The target was the toxin CcdB from Sphingomonas, possibly a single domain of the full protein. The binder was a nanobody (VHH), and residues are numbered sequentially along each chain, without an antibody numbering scheme.

Target sequence: MAQFDVYRVPSTGGLAVDVQSDLLNHLRTRLVIPLLEGTDSDWPMPRLAPKVEVDGKLFTLATPFMIGVPLAELGGVAGSLSGQGYEIMAAVDVLLTGI

Starting nanobody: EVQLQASGGGLVQAGGSLRLSCAASGSVSNILAMAWYRQSPGKERELVAKSIFGLKTYADSVKGRFTISNDAAKNTVDLQMNSLKPEDTAVYYCNAEDIASPDPNGLPRDVWGQGTQVTVSS

Predicted complex (target, then binder):
Amino acid sequence: MAQFDVYRVPSTGGLAVDVQSDLLNHLRTRLVIPLLEGTDSDWPMPRLAPKVEVDGKLFTLATPFMIGVPLAELGGVAGSLSGQGYEIMAAVDVLLTGI
Amino acid sequence: EVQLQASGGGLVQAGGSLRLSCAASGSVSNILAMAWYRQSPGKERELVAKSIFGLKTYADSVKGRFTISNDAAKNTVDLQMNSLKPEDTAVYYCNAEDIASPDPNGLPRDVWGQGTQVTVSS
Repeated sequence: MAQFDVYRVPSTGGLAVDVQSDLLNHLRTRLVIPLLEGTDSDWPMPRLAPKVEVDGKLFTLATPFMIGVPLAELGGVAGSLSGQGYEIMAAVDVLLTGI
Repeated sequence: EVQLQASGGGLVQAGGSLRLSCAASGSVSNILAMAWYRQSPGKERELVAKSIFGLKTYADSVKGRFTISNDAAKNTVDLQMNSLKPEDTAVYYCNAEDIASPDPNGLPRDVWGQGTQVTVSS
């Protein structure tokens, strides 16, 4: 498990990206953000909810719905968003600090 | 758009069991949470059980007796109700929190199923 790994979430059938630091991999929970399909959602504040790409498909990062989940609730790894790590962490910064 | 169909209600003797089922259809991949609520006459609708990313919460009055479970392959959420009491008599509603098109305040949109009556006789 690594920061920016994309997990399948069995309880929802959707995807979520792991935003937790690799220095905290010993914890039994991960902090994840859901990835929304059908990228035309009317989300307020686009910098808060940027578009990300997993295996050639676009998703919306649902940053306000960031949630800590037990490792047992995460499925298999479906990809990685490490190439967009700066954009994802910028969205988290908007959520936590405002601008 | 997400639609919810609830089933499994009915009449049962005190101490008995029922299983409620809620099937989601449509754009289900953007559902954040699924839950069961209930409403007794003259009372506000109250949360019974909720599953969000597999994390489960229960009202104090049903802990140890009710179990919520998900099947993402079937897009269902079930409520197993054991050791039923007359005070569990209510209309039970399935709920989903859809985050594809949040409301103007950025909150998830609630989707509600039809109510299903549960009546527990003494």

The site centred on hydrophobic strand residues of the target, including V9, V32, P34, L36, I67 and V69. Loops around them supplied polar S11, T12 and E37 and aromatic W43 and F65. The nanobody initially set F53 of CDR2 against the strands, CDR1 near target L36 and E37, and CDR3 near target W43 and F65.

Every structure and outcome here came from computational prediction, and no binding was measured.

## Mutant 1: positions 32, 99 and 102

L32Y in CDR1, with I99L and P102I in CDR3, made the modelled interaction much stronger than in the starting design. Y32 kept the contact with target F65 and also reached P34, while I102 touched target F65 as well as W43. L99 packed against the same residues as isoleucine had, though without its backbone hydrogen bond to target W43. Fuller coverage of this nonpolar surface probably helped, and all three substitutions were carried forward as the running best.

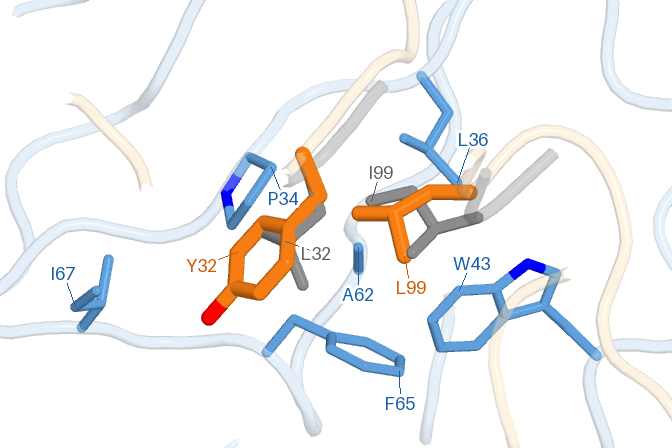
I99L and L32Y near target P34, L36 and F65, with old side chains gray, new ones orange and target residues blue. Here and below, any dashes link polar atoms that lie close in one sampled model; the text counts only contacts that most of the models share.

## Mutant 2: positions 29 and 106

With S29H in CDR1 and G106I in CDR3, the modelled interaction became much weaker. S29 had rested against target E37, and G106 had only grazed target F65. Both gained bulk and may have crowded the interface, but the mutant could not be placed reliably enough to tell.

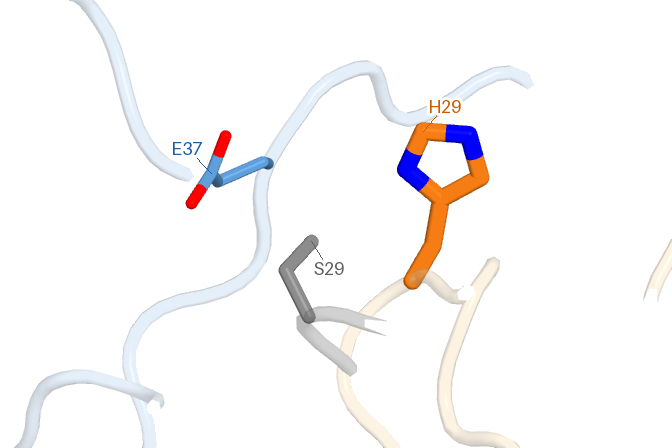
S29H beside target E37, with the mutant overlaid on the earlier design's pose.

## Mutant 3: positions 32, 101 and 109

Y32L, together with S101R and R109G in CDR3, weakened the modelled interaction. Back at position 32, leucine retained target F65 but no longer reached P34. Positions 101 and 109 had no lasting target contact before or after, so the lost aromatic ring was the most visible explanation, though it was not tested alone.

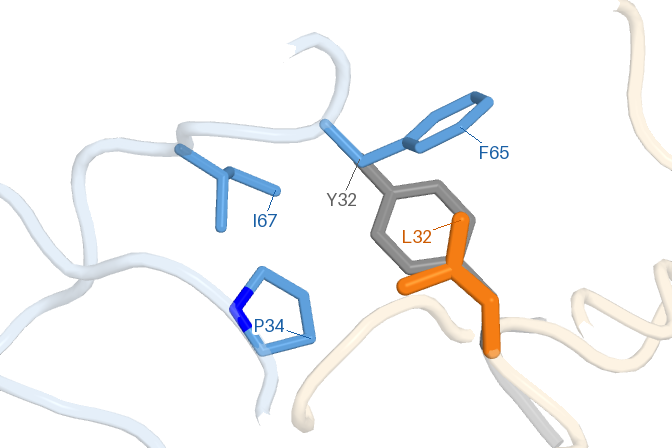
Y32L near target P34, F65 and I67.

## Mutant 4: positions 106 and 108

The CDR3 pair G106W and P108H left the modelled interaction far weaker. P108 had packed against target F65, with G106 at the fringe of the same ring. No dependable pose emerged. Glycine permits unusual backbone angles and proline restricts them, so replacing both may have reshaped the loop.

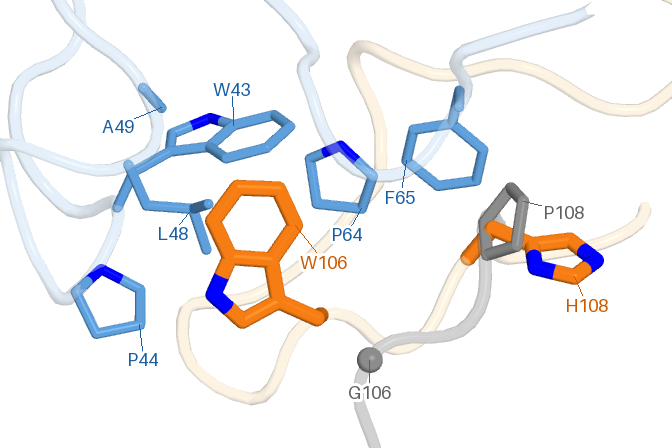
G106W and P108H near target W43, P64 and F65.

## Mutant 5: positions 29, 30, 31 and 53

S29T, N30S, I31L and F53S greatly weakened the modelled interaction, and the binding pose became uncertain. Binder F53 had covered target V9, T12, V32, P34, I67 and V69, a largely greasy patch that serine is too small and polar to fill. The CDR1 substitutions may also have mattered, since N30 had packed against target L36 and hydrogen-bonded to the E37 backbone.

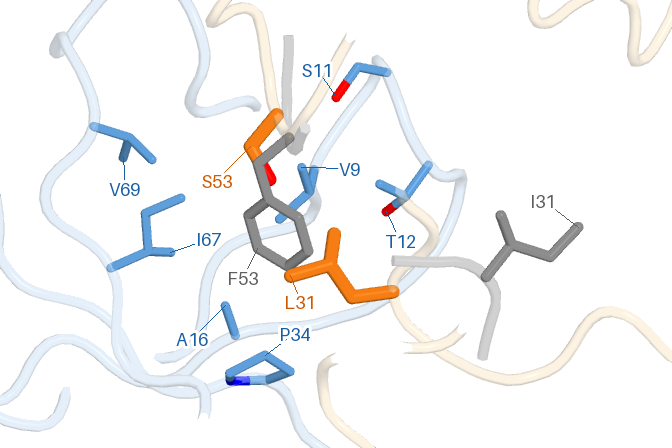
F53S and I31L near target V9, T12, P34 and I67, with the mutant overlaid on the earlier pose.

## Mutant 6: positions 31 and 53

After I31A and F53W, the modelled interaction was much weaker. Position 31 brushed target T12 in either form. W53 kept target V9 and P34 and reached A16, but gave up T12, V32, I67 and V69, while binder Y32 lost target P34. The larger ring apparently fitted the patch less well, a reminder that more hydrophobic surface need not mean better packing.

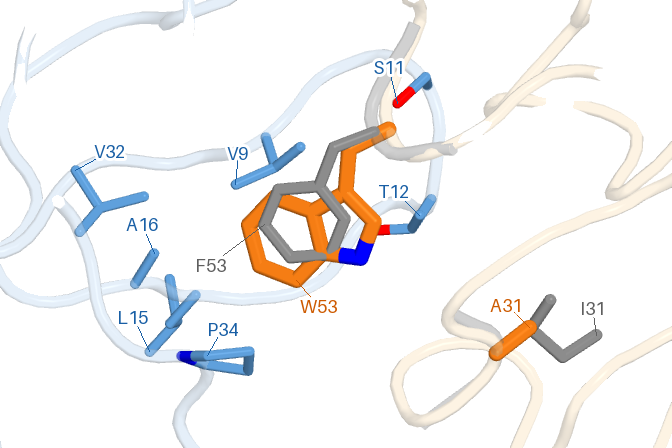
F53W and I31A near target V9, T12, A16 and P34.

## Mutant 7: positions 31, 32 and 99

Combining I31N, Y32I and L99M produced a far weaker modelled interaction with no trustworthy pose. Binder Y32 and L99 had both packed against target P34 and F65, and L99 also against L36. Exchanging a flat ring for a branched chain, and leucine for the more flexible methionine, may have loosened this shared cluster.

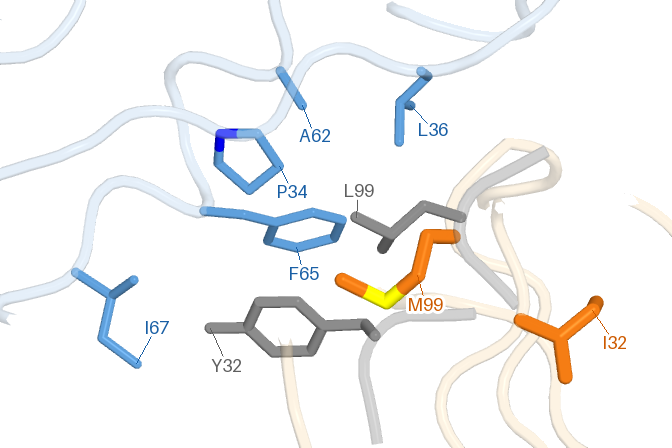
L99M and Y32I near target P34, L36 and F65.

## Mutant 8: positions 100 and 101

A100S and S101K, neighbours in CDR3, strengthened the modelled interaction. S101 had made no consistent contact, whereas the long, positively charged K101 packed against target D42 and formed a salt bridge with it. Position 100 stayed peripheral, moving from the edge of target D40 and S41 toward T39 and W43. The charge pair was the likelier source of the gain, and both substitutions joined the running best.

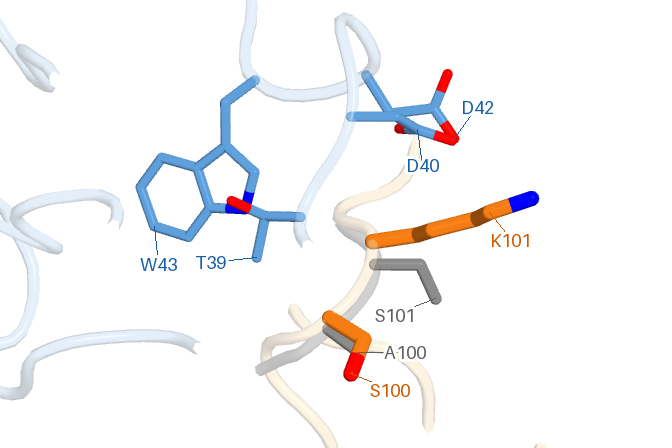
S101K and A100S near target T39, D40, D42 and W43.

## Mutant 9: positions 55 and 106

L55Q in CDR2 and G106R made the modelled interaction much weaker. L55 had packed against target I67, V69 and P70; glutamine kept only P70 and added a hydrogen bond to the G68 backbone. R106 found no steady partner. Binder Y32 also lost target F65, and L99 lost a backbone hydrogen bond to target W43 that was present in the running best. The new polar contact apparently could not offset these losses.

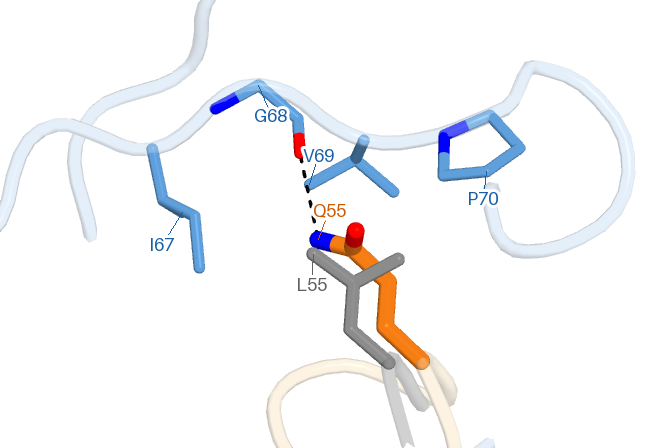
L55Q beside target I67, G68, V69 and P70.

## Mutant 10: positions 28, 31, 55 and 104

With V28T, I31H, L55I and P104S, the modelled interaction grew stronger. V28 had only skimmed target T12, but threonine, similar in shape and carrying a hydroxyl, hydrogen-bonded to its backbone. Binder S29 gained a backbone-to-backbone hydrogen bond with target T12 and a hydrogen bond to E37. I55 held target I67 and P70 but not V69, while H31 and S104 contributed little direct contact. Better anchoring of CDR1 plausibly explained the gain, and all four substitutions entered the running best.

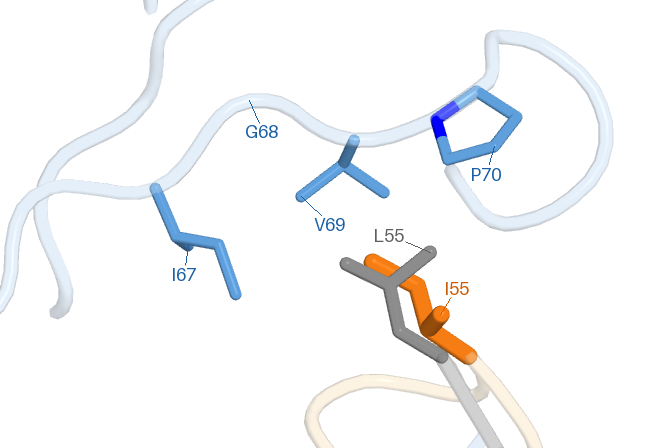
L55I beside target I67, G68, V69 and P70.

## Mutant 11: positions 28 and 100

T28I and S100A sharply weakened the modelled interaction, leaving the pose unresolved. Isoleucine lacks the hydroxyl that suited T28 to the target T12 backbone. S100 had only light contact with target T39 and D42, and earlier designs had tolerated alanine there, so position 28 was the stronger suspect.

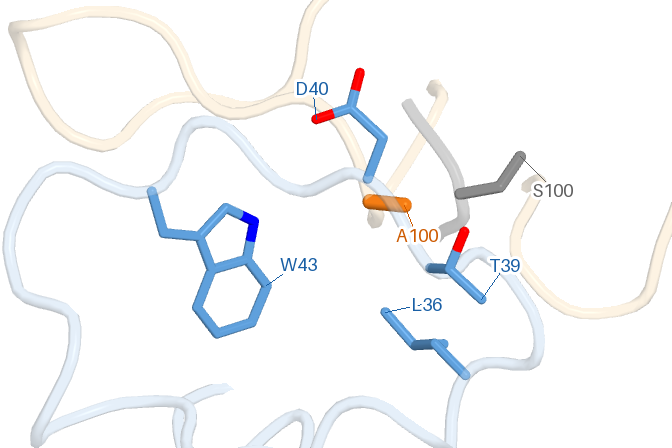
S100A near target L36, T39, D40 and W43.

## Mutant 12: positions 54, 99 and 101

G54R, L99Y and K101R gave a much weaker modelled interaction. R54 formed a salt bridge with target E73 but lacked glycine's backbone hydrogen bond to S11. Y99 lost target P34 and the hydrogen bond to W43, and R101 merely brushed target D40 instead of pairing with D42. Binder Y32 left target F65 for backbone hydrogen bonds with L15 and L35. The larger side chains seemed to have shifted the interface at the expense of its established contacts.

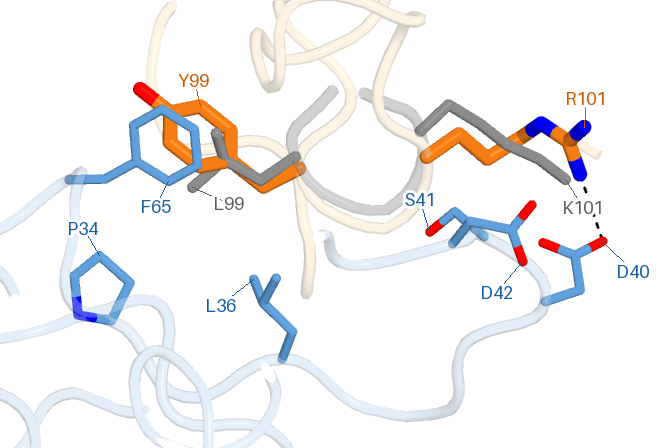
L99Y and K101R near target P34, L36, D40, D42 and F65.

## Mutant 13: positions 55 and 100

When I55L was paired with S100M, the modelled interaction became far weaker, and no reliable pose was found. I55 had packed against target I67 and P70, but leucine had done so too in earlier designs. That pointed tentatively to methionine, a long nonpolar chain replacing a small residue beside polar target T39 and D42.

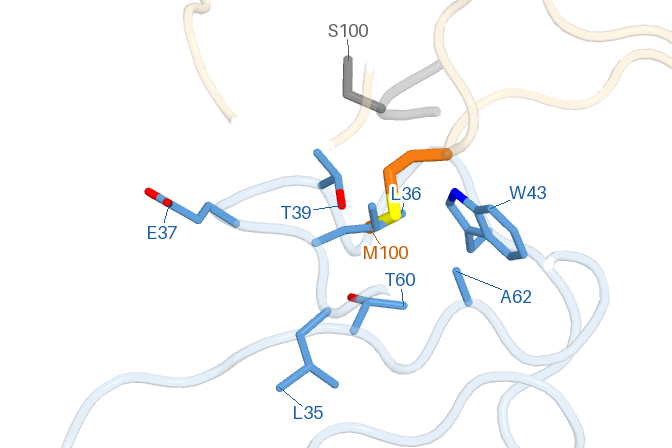
S100M near target L36, T39 and W43, with the mutant overlaid on the earlier pose.

## Mutant 14: positions 30, 53, 102 and 106

N30R, F53L, I102F and G106Y weakened the modelled interaction greatly. They altered the binder's hydrogen bond to the target E37 backbone, its ring on the hydrophobic strands and its packing against target W43 and F65 all at once. Leucine may cover the strands less fully than phenylalanine, but without a credible pose the causes could not be separated.

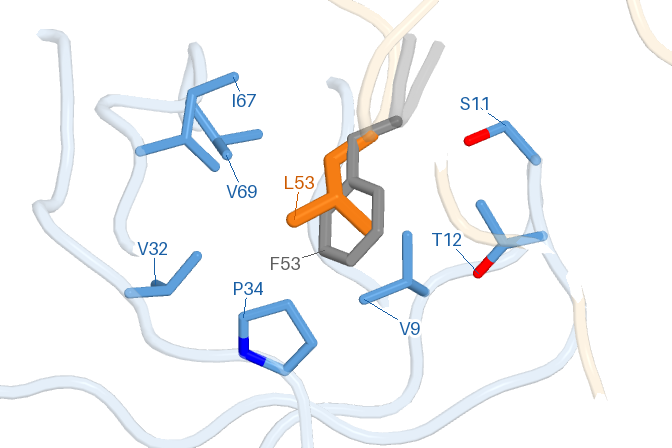
F53L near target V9, V32, P34, I67 and V69.

## Mutant 15: positions 31, 53 and 54

The modelled interaction was much weaker with H31Q, F53G and G54R, and the nanobody's placement was unclear. H31 had been marginal to the interface. Glycine at 53, however, left no side chain for the target's hydrophobic patch, and arginine at 54 may have disturbed the backbone that bonded to target S11.

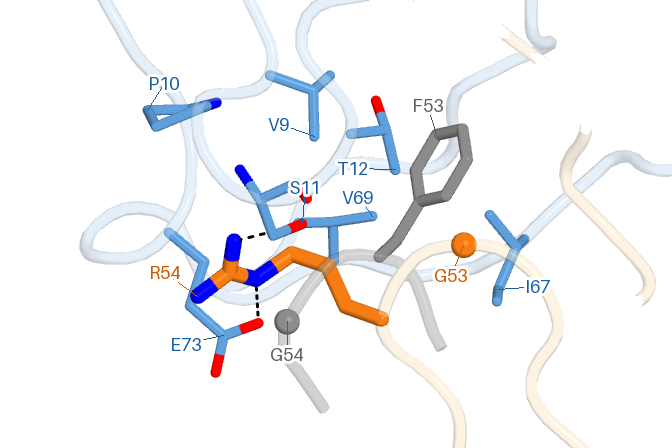
F53G and G54R near target V9, S11, I67 and E73.

## Mutant 16: positions 31, 32 and 109

H31I, Y32I and R109Y resulted in a weaker modelled interaction. I32 packed against target P34, whereas Y32 in the running best lay against F65. Positions 31 and 109 still made little or no contact, yet binder T28 and S29 lost their hydrogen bonds to target T12, and S29 its bond to E37. Substitutions in CDR1 may thus have displaced their neighbours along the loop.

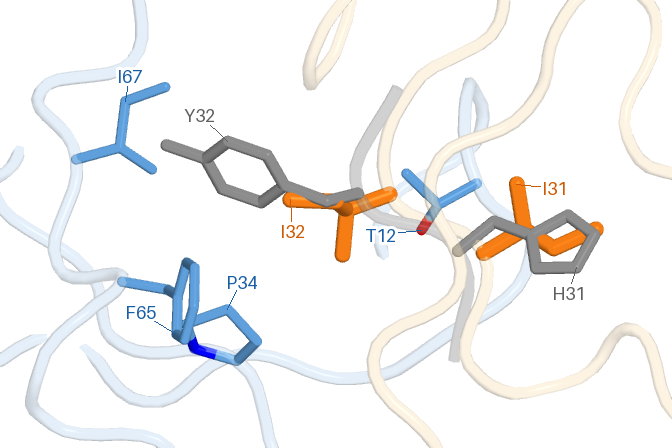
Y32I and H31I near target T12, P34 and F65.

## Mutant 17: positions 28, 29, 32 and 108

T28Y, S29D, Y32Q and P108S led to a far weaker modelled interaction without a well-defined pose. T28 and S29 had bonded to target T12, while Y32 and P108 had packed against target F65. Aspartate could be repelled by target E37, S29's other partner, and polar glutamine and serine would be expected to cover the F65 ring poorly.

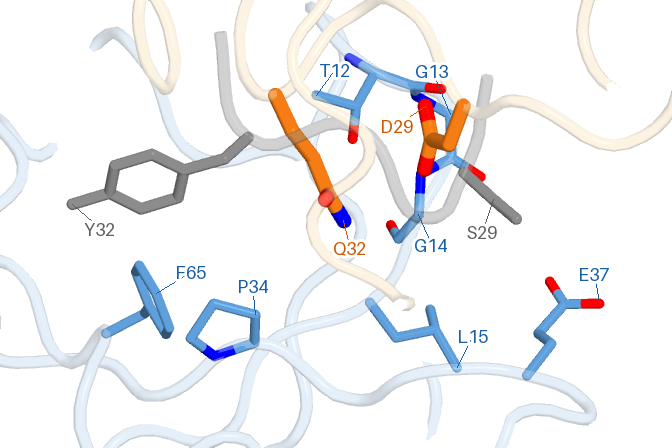
S29D and Y32Q near target T12, E37 and F65, with the mutant overlaid on the earlier pose.

## Mutant 18: positions 102 and 108

I102W and P108T made the modelled interaction much weaker and the pose doubtful. Both original residues had packed against target F65, and I102 also against W43. Tryptophan may have been too large for that space, or the loop may have depended on proline's rigidity.

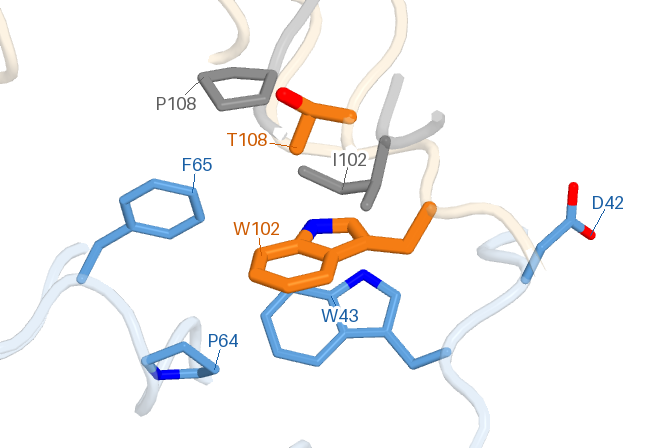
I102W and P108T near target W43, P64 and F65.

## Mutant 19: positions 100 and 106

With S100M and G106Y, the modelled interaction weakened greatly. Unlike the peripheral serine, M100 packed against target L36, G38, S41 and T60. Y106 made no steady contact where glycine had grazed target F65, and binder F53 lost target V32. These modest changes did not explain the size of the drop, but they showed that added contacts need not improve a design.

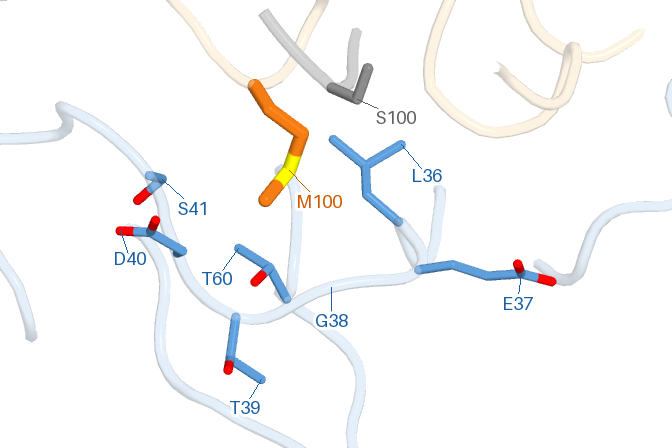
S100M near target L36, G38, S41 and T60.

## The resulting design

Mutant 10 was the best overall, carrying V28T, I31H, L32Y, L55I, I99L, A100S, S101K, P102I and P104S. Its modelled interaction was much stronger than the starting design's, although the interface was predicted with only moderate confidence.

Final nanobody: EVQLQASGGGLVQAGGSLRLSCAASGSTSNHYAMAWYRQSPGKERELVAKSIFGIKTYADSVKGRFTISNDAAKNTVDLQMNSLKPEDTAVYYCNAEDLSKIDSNGLPRDVWGQGTQVTVSS

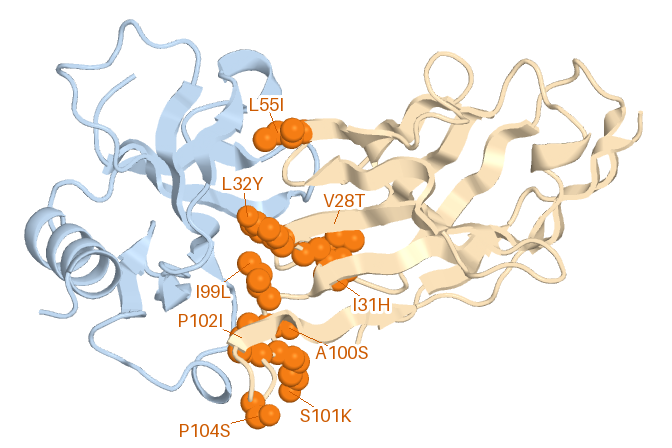
The whole final complex, with the target pale blue, the binder pale orange and side chains that differ from the start as orange spheres.

## What this target wants from a binder

The predictions favored a closely fitted hydrophobic core. Phenylalanine at binder position 53 covered the target's strands, with an aliphatic side chain at 55 against target I67 and P70. Tyrosine at 32, leucine at 99, isoleucine at 102 and proline at 108 gathered around target F65, with L99 extending to P34 and L36 and I102 to W43.

At the rim, they favored small hydroxyl-bearing residues at binder positions 28 and 29 for target T12 and E37, asparagine at 30 for the E37 backbone, glycine at 54 beside S11, and lysine at 101 opposite D42.

They disfavored mutants that made F53 either smaller or larger, removed the ring at 32, put bulk at 100, or replaced G106 or P108. Because substitutions always came in groups, each preference remains an inference. New peripheral contacts were predicted to help when the core packing was largely preserved, and did not rescue mutants that disrupted it.